Redesigning a nanobody against a bacterial DUF4913 domain-containing protein

The nanobody covers two neighbouring patches on its target, a bacterial DUF4913 domain-containing protein. One is a mostly helical stretch where acidic side chains mingle with aromatic and aliphatic ones, and the other is a loop bearing prolines, a leucine and a phenylalanine. Structures and outcomes alike are computed predictions, with nothing measured in the lab.

Target sequence: MNDWGDDEPGIDAEPFDVDDEPASPRERREPGSIFGVDLGELTSDLVAVSFQKAIRKQVTAVVSQAVEQAVTDALDEDVLDDLRIRVETAADDAVAQQLAAIDDAPEPEETDPPLYYGSVDEFVREYLIGAYRRRIDGQQRVWAAAWWEYDEAVIRLDALWRAWEKLRQDPSTGMSVWWRDHADHHMGVLFSPDGPFAGVKETDENRNKKGEPLPYTAPPEGLFPDERETAA

Starting nanobody: DVQLQASGGGSVQAGGSLRLSCVASQNIIIFYLMGWYRQVPGSQRERVALIRNGNKAYAGSVEGRFTISRDNAKNSIYLQMNNLKPEDSAVYYCRAGRGDGYWGQGTQVTVSS

The predicted pose of the binder on its target:
């Protein structure tokens, strides 16, 4: 029985976990039509993220070229290694400060957007078990319908939900990052026969057929209150 | 390995109160879900009360009468049982951790009519 499958893409050119917080959505002179658009109406922070990346690239190129020219011309070999470290640090700091200064920033994002799901339980019930379908046979993959009885599972699924809430805001790579870096990782651990659900009862309630949602049993009422309502 | 020790059981008349305590041998901050279960002879253990990160859930038969609480500084959880009824008579167990988790020894609660 060889079900090593679908969950083990062998290769990861690991994407860096880029900080997706936009520095600031700001009006800009160069593309006036882009900055004339109310960034609140444009979906979330797409424009701000793209602008920040573009500015970062341009600043880095200028700084790198100037620094390499000066270093090549000025210093001996022993000092070059030390200077390289210092310049890289200073350049990183200067780029961060330059981006902040250029972006005469509006107020920082006060809050993340409202939660789409009010709790990890709602996320599991309404999204995850239908989106991440795998056959659970109790041998190659294990899963507990009452996942909330397992501390590690609750911690991982809560983290997966929070990551989903943040990453769904990035229309370019957010969901790709969520699937590759969060969902595939945590679900792989959870399904492992020697993982957090090892020893789950070998009953039909903890198994499914191909194509069916993951098994699910509701937690006791009150264990996962709706966090959208507690803000009131 | 965590040792859980439950105490505070005893005999009371219907309408009385008891407070159960469960003390862990190690720091309980690592456990997200803790709770109390009970078992009468010949039956499976049944869930009575759960606590997760300050959120509490109760079996319907005890809601409004029982209160679970957790004190990480004392490595303890508690069950305040008020207005006890004869059907609350059982051995009470505390639990921490995942499904097969850590269980305490039981403490007997007997409620006489």
């Amino acid at each position: 029985m060889n079900d090593w499958g679908d969950d083990e893409p062998g290769i990861d050119a690991e994407p860096f976990d880029v900080d997706d917080e936009p520095a600031s959505p700001r009006e800009r002179r160069e593309p006036g039509s882009i900055f004339g658009v109310d960034l609140g109406e444009l979906t979330s922070d797409l424009v701000a993220v793209s602008f920040q990346k573009a500015i970062r690239k341009q600043v880095t190129a200028v700084v790198s070229q100037a620094v390499e020219q000066a270093v090549t011309d000025a210093l001996d070999e022993d000092v070059l290694d030390d200077l390289r470290i210092r310049v890289e640090t200073a350049a990183d700091d200067a780029v961060a400060q330059q981006l902040a200064a250029i972006d005469d920033a509006p107020e920082p994002e006060e809050t993340d957007p409202p939660l789409y799901y009010g709790s990890v339980d709602e996320f599991v019930r309404e999204y995850l078990i239908g989106a991440y379908r795998r056959r659970i046979d109790g041998q190659q993959r294990v899963w507990a319908a009452a996942w909330w009885e397992y501390d590690e599972a609750v911690i991982r699924l809560d983290a997966l939900w929070r990551a989903w809430e943040k990453l769904r805001q990035d229309p370019s790579t957010g969901m790709s990052v969520w699937w590759r870096d969060h969902a595939d990782h945590h679900m792989g651990v959870l399904f492992s026969p020697d993982g957090p659900f090892a020893g789950v009862k070998e009953t039909d309630e903890n198994r499914n057929k191909k194509g069916e949602p993951l098994p699910y049993t509701a937690p006791p009422e009150g264990l996962f209150p709706d966090e959208r309502e507690t803000a009131a | 390995d965590v040792q859980l020790q439950a105490s505070g059981g005893g005999s009371v008349q219907a309408g009385g109160s008891l407070r159960l305590s469960c003390v862990a041998s190690q720091n309980i901050i690592i456990f997200y879900l803790m709770g109390w279960y009970r078992q009468v002879p010949g039956s499976q253990r049944e869930r009575v009360a759960l606590i997760r990160n300050g959120n509490k859930a109760y079996a319907g038969s005890v809601e409004g009468r029982f209160t679970i609480s957790r004190d990480n500084a004392k490595n303890s959880i508690y069950l305040q049982m008020n207005n006890l009824k004869p059907e609350d008579s059982a051995v009470y167990y505390c639990r921490a951790g995942r499904g097969d988790g850590y269980w305490g020894q039981g403490t007997q609660v007997t409620v006489s009519s």

Numbering runs sequentially along each chain, not by an antibody scheme, and every residue numbered 120 or higher is the target's. At the outset, the binder's CDR1, CDR3 and framework Arg47 meet the stretch from Trp148 to Ile155, while CDR2 lies against the loop from Pro220 to Pro225. Each round makes replacements in the baseline, the best design so far.

1. The binder is altered by Arg98→Ser, in CDR3, where the arginine rests against target Tyr150. Its predicted grip tightens, and this becomes the baseline. Serine keeps the Tyr150 contact and adds a hydrogen bond to the backbone of target Asp151. That bond may help, but the pose also shifts: binder Tyr32 settles against Asp151, Asn55 bonds to the backbone of target Leu223, and Arg52 loses its packing on that leucine.

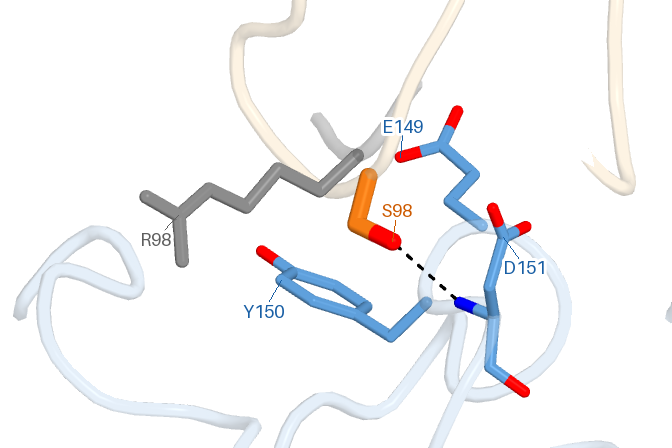
Arg98→Ser, with the old binder laid onto the new pose, showing the old side chain in gray, the new in orange, and target Glu149, Tyr150 and Asp151 in blue. The close-ups each come from a single predicted structure, whose polar contacts are dashed; only those that persist from model to model count as bonds in the text.

2. Tyr32→Val + Lys56→Ala replaces a CDR1 tyrosine that lies against target Asp151 and bonds to it through the backbone, and a CDR2 lysine that only grazes the target loop. The variant is predicted to bind more tightly and is carried forward. In a shifted pose, valine keeps both Asp151 interactions and reaches target Val154 and Ile155. A compact hydrophobic group plausibly suits this helix face, though the two replacements cannot be credited separately.

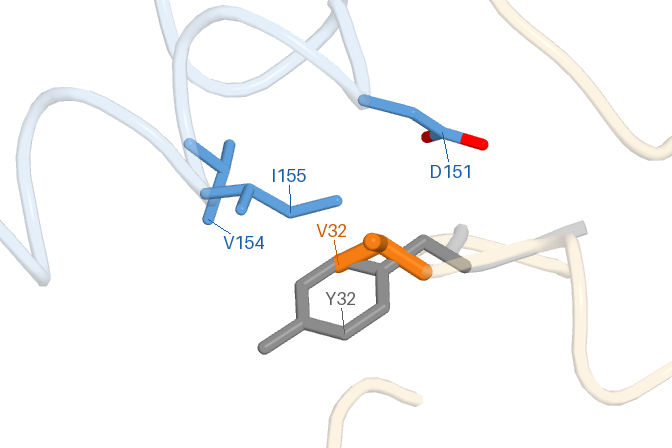
Tyr32→Val beside target Asp151, Val154 and Ile155.

3. In Phe31→Gly + Ser98→Tyr + Gly99→Asn, the serine engages target Tyr150 and Asp151, while the other two merely brush the same stretch. Predicted affinity declines, so the baseline stands. Tyrosine makes neither of the serine's contacts, and binder Val32 loses its hydrogen bond and its hold on Val154 and Ile155. The cost probably spreads over both CDR1 and CDR3.

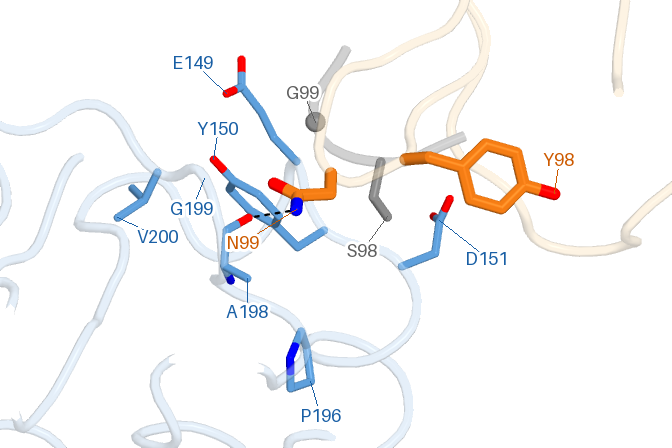
Ser98→Tyr + Gly99→Asn, with target residues including Glu149, Tyr150 and Asp151.

4. Ala56→Asp + Gly97→Gln enlarges two marginal binder residues, one near target Glu221 to Leu223 and the other near Glu149 and Asp151. The expected effect on affinity is severely detrimental, and the pair is dropped. Neither new side chain gains a real contact, and binder Ser98 lets go of Tyr150 and Asp151. Glutamine may distort CDR3, or aspartate may be unwelcome near the acidic Glu221.

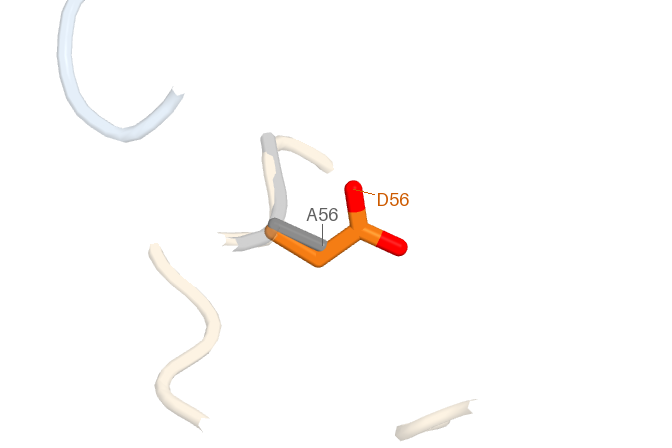
Ala56→Asp, with no target residue close enough to be drawn.

5. Ile28→Leu + Val32→Pro changes a CDR1 residue without a steady partner and the valine seated on target Asp151, Val154 and Ile155. Modelled binding goes down sharply, and the baseline is kept. The pose shifts, proline retains only the packing on Asp151, and binder Arg52 loses a hydrogen bond to the Leu223 backbone. Proline has no amide hydrogen to donate, but the lost hydrophobic contacts and altered pose may matter more.

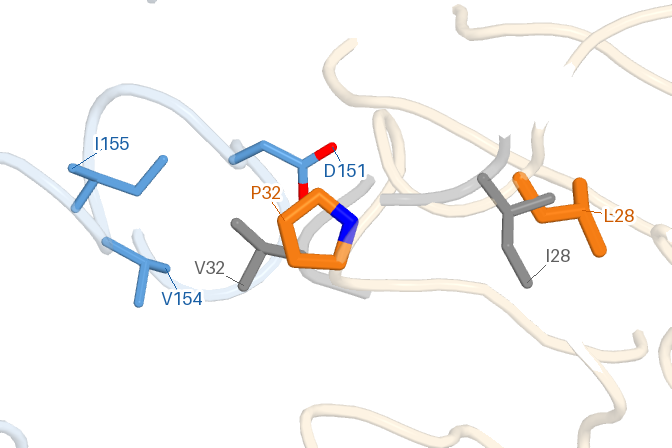
Ile28→Leu + Val32→Pro, with target Asp151, Val154 and Ile155.

6. Phe31→Trp + Ser98→Trp + Gly99→Asp replaces the serine that holds target Tyr150 and Asp151, along with two lightly engaged residues. The computed interaction is weakened, and the variant is set aside. Binder Trp31 reaches Ile155 and Trp98 spreads over Glu149 to Asp151, while Asp99 finds no steady partner. Val32 loses the same contacts as in round 3, which suggests that the added aromatic surface does not repay unseating it.

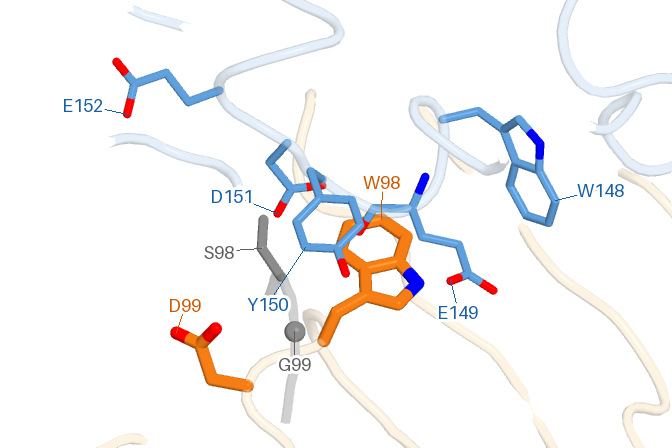
Ser98→Trp + Gly99→Asp, with target Trp148 through Glu152.

7. The binder is altered by Ser98→Leu + Gly99→His, where the serine contacts target Tyr150 and Asp151 and the glycine skims Glu149 and Tyr150. Its modelled grip is tightened, giving a new baseline. Leucine lies against Glu149, while histidine packs against Tyr150, hydrogen-bonds to it, and pairs backbone to backbone with Glu149. Together they appear to more than make up for the serine's lost bond, with histidine offering the tyrosine both a ring and a polar group.

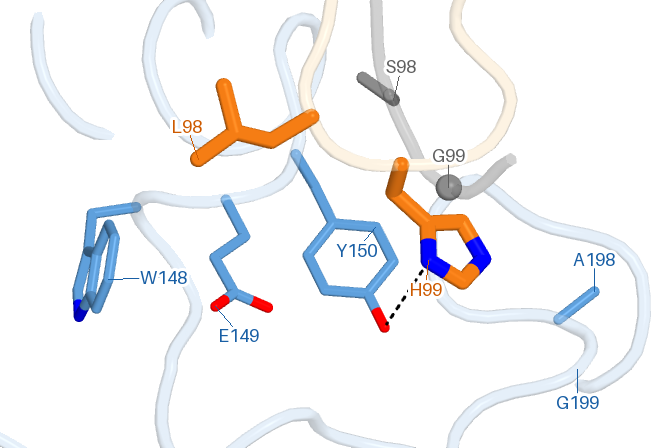
Ser98→Leu + Gly99→His, with the old binder laid onto the new pose, near target Trp148, Glu149, Tyr150, Ala198 and Gly199.

8. Leu33→Asn + Gly97→Ser + Leu98→Ser removes one leucine touching target Trp148 and Leu223, a glycine just within reach of Asp151, and another leucine touching Glu149. This variant is predicted to bind more loosely and is not kept. Binder Asn33 bonds to the Trp148 backbone, Ser97 bonds to Asp151 and Ser98 still meets Glu149, but Asn55 slips off Leu223. Polar groups must shed water to form such bonds, so they probably return less than the lost hydrophobic packing provides.

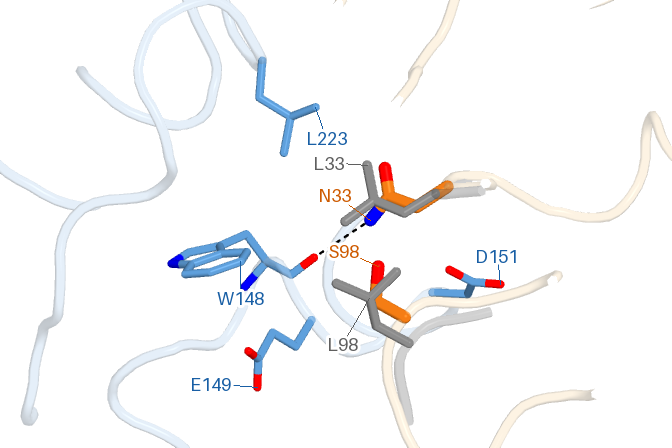
Leu33→Asn + Leu98→Ser, with target Trp148, Glu149, Asp151 and Leu223.

9. Gly54→Glu falls at a CDR2 position with no lasting target contact. Predicted affinity shows no real departure from the baseline, which is retained. The glutamate finds no partner either, so its charge presumably stays in solvent.

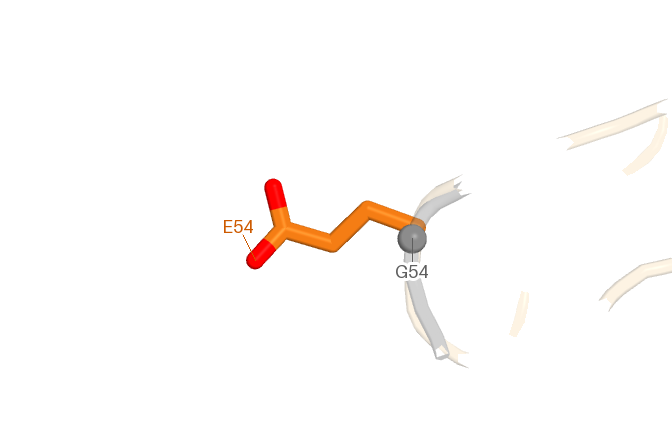
Gly54→Glu, with no target residue near enough to be drawn.

10. Val32→Leu lengthens the side chain that sits on target Asp151, Val154 and Ile155. The computed effect on affinity is detrimental, so valine stays. Leucine keeps the backbone hydrogen bond and the packing on Asp151 and Val154 but misses Ile155, and neighbouring binder Leu33 comes off Trp148. Since both side chains are hydrophobic, shape is the likely difference.

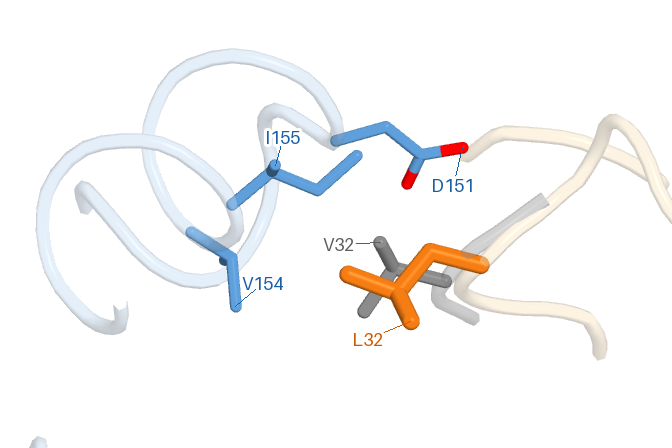
Val32→Leu beside target Asp151, Val154 and Ile155.

11. Val32→Pro + Asn55→Ser changes that same valine and a CDR2 asparagine lying on target Leu223 and Pro225. The predicted interaction is roughly preserved, and the baseline is unchanged. Serine keeps the asparagine's contacts. Proline gives up the backbone hydrogen bond but, unlike in round 5, still covers Val154 and Ile155. Binder Leu33 leaves Trp148, while Arg52 gains a salt bridge to target Asp158. The retained packing and new bridge may explain why proline is tolerated in this setting.

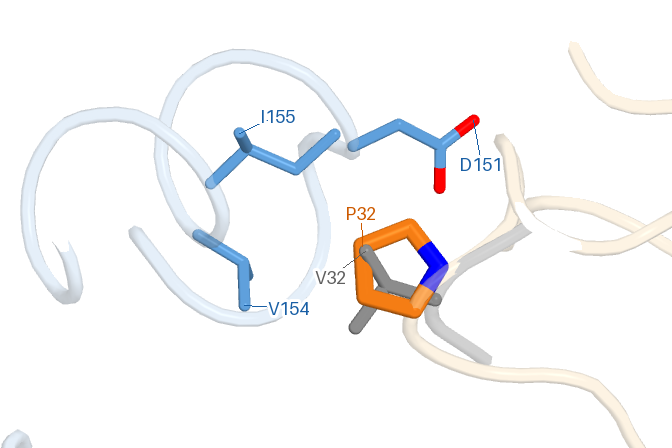
Val32→Pro beside target Asp151, Val154 and Ile155.

12. In Ile29→Ser + Leu33→Ile + Gly54→Glu, only the leucine has steady target partners, Trp148 and Leu223. Predicted binding goes up, and all three replacements enter the baseline. Isoleucine keeps just the Trp148 contact and the other two remain unengaged, so the contacts do not explain the gain. Glu54 alone is neutral in round 9, which points tentatively to the CDR1 changes or to the combination.

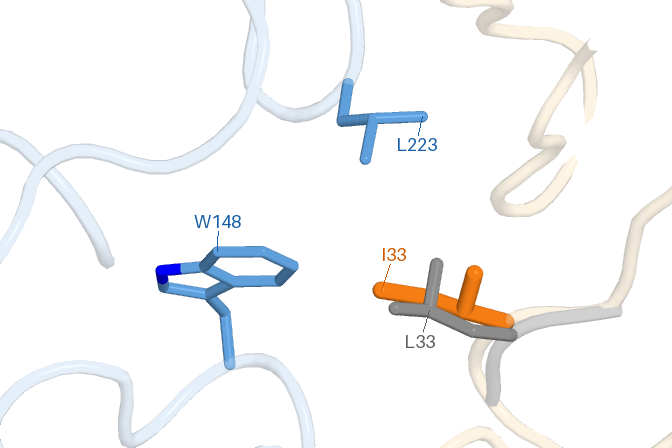
Leu33→Ile, with target Trp148 and Leu223.

13. The binder is altered by Phe31→Tyr + Arg52→Gln. The phenylalanine grazes target Asp151, while the arginine lies along Leu223 and Phe224 and bonds to the Leu223 backbone. The predicted grip loosens, and the baseline stands. Tyrosine remains peripheral, and glutamine keeps only the Phe224 contact. Losing the arginine's reach to Leu223 seems the likelier cause.

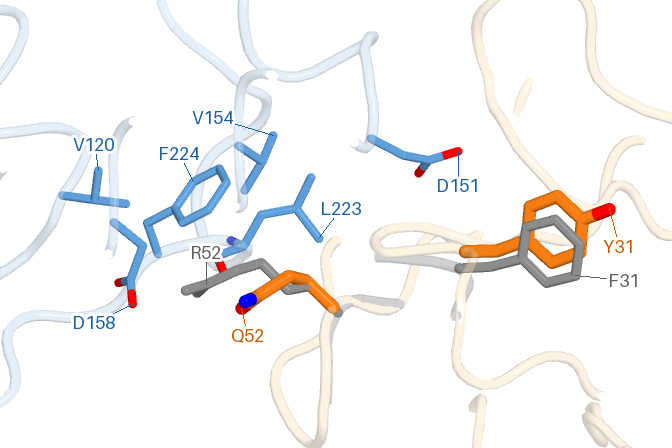
Phe31→Tyr + Arg52→Gln, with target residues including Asp151, Asp158, Leu223 and Phe224.

14. Phe31→Tyr + Asn55→Ser involves the same peripheral phenylalanine and the asparagine on target Leu223 and Pro225. The variant is expected to bind about as before and is not adopted. Both new residues reproduce the old contacts. Tyrosine's apparent harmlessness here supports attributing the previous round's decline to position 52.

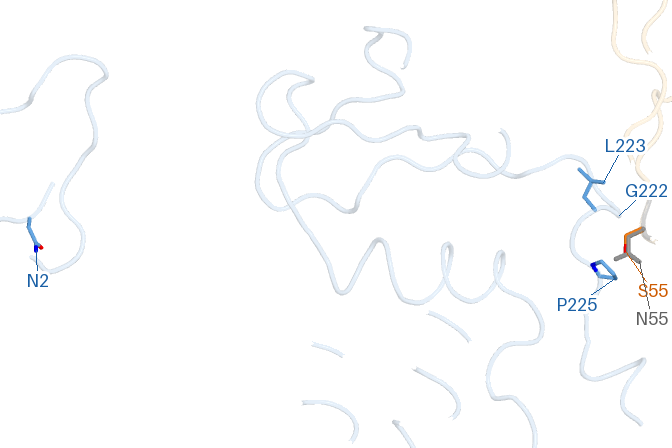
Asn55→Ser, with target residues including Gly222, Leu223 and Pro225.

15. Phe31→Asn + His99→Leu replaces the ring that skims target Asp151 and the histidine that rests on Tyr150 and pairs with the Glu149 backbone. Predicted affinity falls far below the baseline, and the pair is discarded. Leucine touches Glu149 and Tyr150 but lacks the backbone bond. Binder Asn31 moves onto Val154, Ile155 and Asp158, bonding to the last, while Val32 loses its hydrogen bond and its packing on Val154 and Ile155. A rearranged CDR1 and a less anchored CDR3 may both contribute.

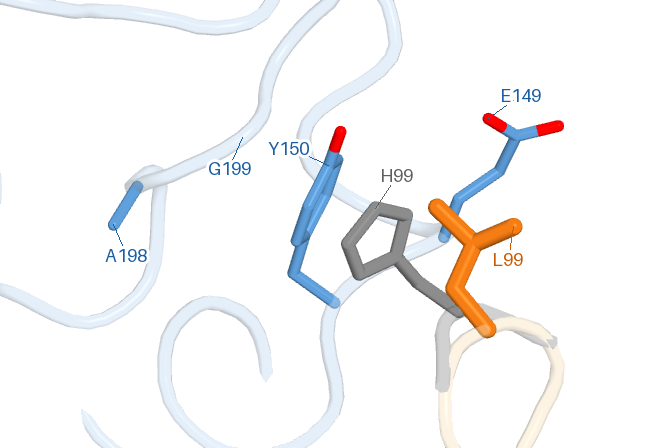
His99→Leu, with target Glu149, Tyr150, Ala198 and Gly199.

The best design overall is the baseline from round 12, which has a confidently modelled interface and is predicted to bind far better than the starting nanobody. Its net changes are Ile29→Ser + Tyr32→Val + Leu33→Ile + Gly54→Glu + Lys56→Ala + Arg98→Leu + Gly99→His.

Final sequence: DVQLQASGGGSVQAGGSLRLSCVASQNISIFVIMGWYRQVPGSQRERVALIRNENAAYAGSVEGRFTISRDNAKNSIYLQMNNLKPEDSAVYYCRAGLHDGYWGQGTQVTVSS

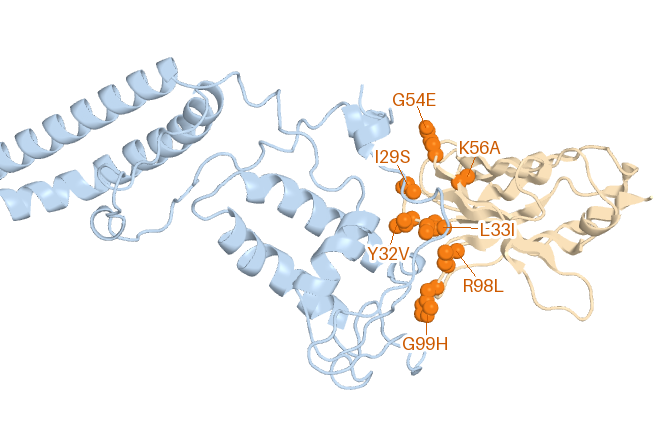
The whole final complex, with the target in pale blue, the binder in pale orange, and side chains that differ from the start as orange spheres.

Against the target's helical patch, the predictions favor a compact hydrophobic residue at binder position 32, with valine covering Val154 and Ile155 while its backbone bonds to Asp151. They favor an aliphatic residue at 33 against Trp148, and in CDR3 the pairing of Leu98 on Trp148 and Glu149 with His99 on Tyr150 and the Glu149 backbone. Against the target loop they prefer a long hydrogen-bond donor, arginine, at 52, and accept asparagine or serine at 55. Binder Arg47, salt-bridged to Glu149, and Leu50 and Ala57, both on Leu223, also carry the interface, though no round varies them.

The clearest thing to avoid is any change that pulls position 32 off target Ile155, since every variant that does so is predicted to bind less well. The predictions also disfavor combinations with large aromatics at 98, a side chain at 97, asparagine at 33, or glycine, tryptophan or asparagine at 31, although none of these is tested alone. New hydrogen bonds tend not to help in these models when they come at the expense of hydrophobic packing.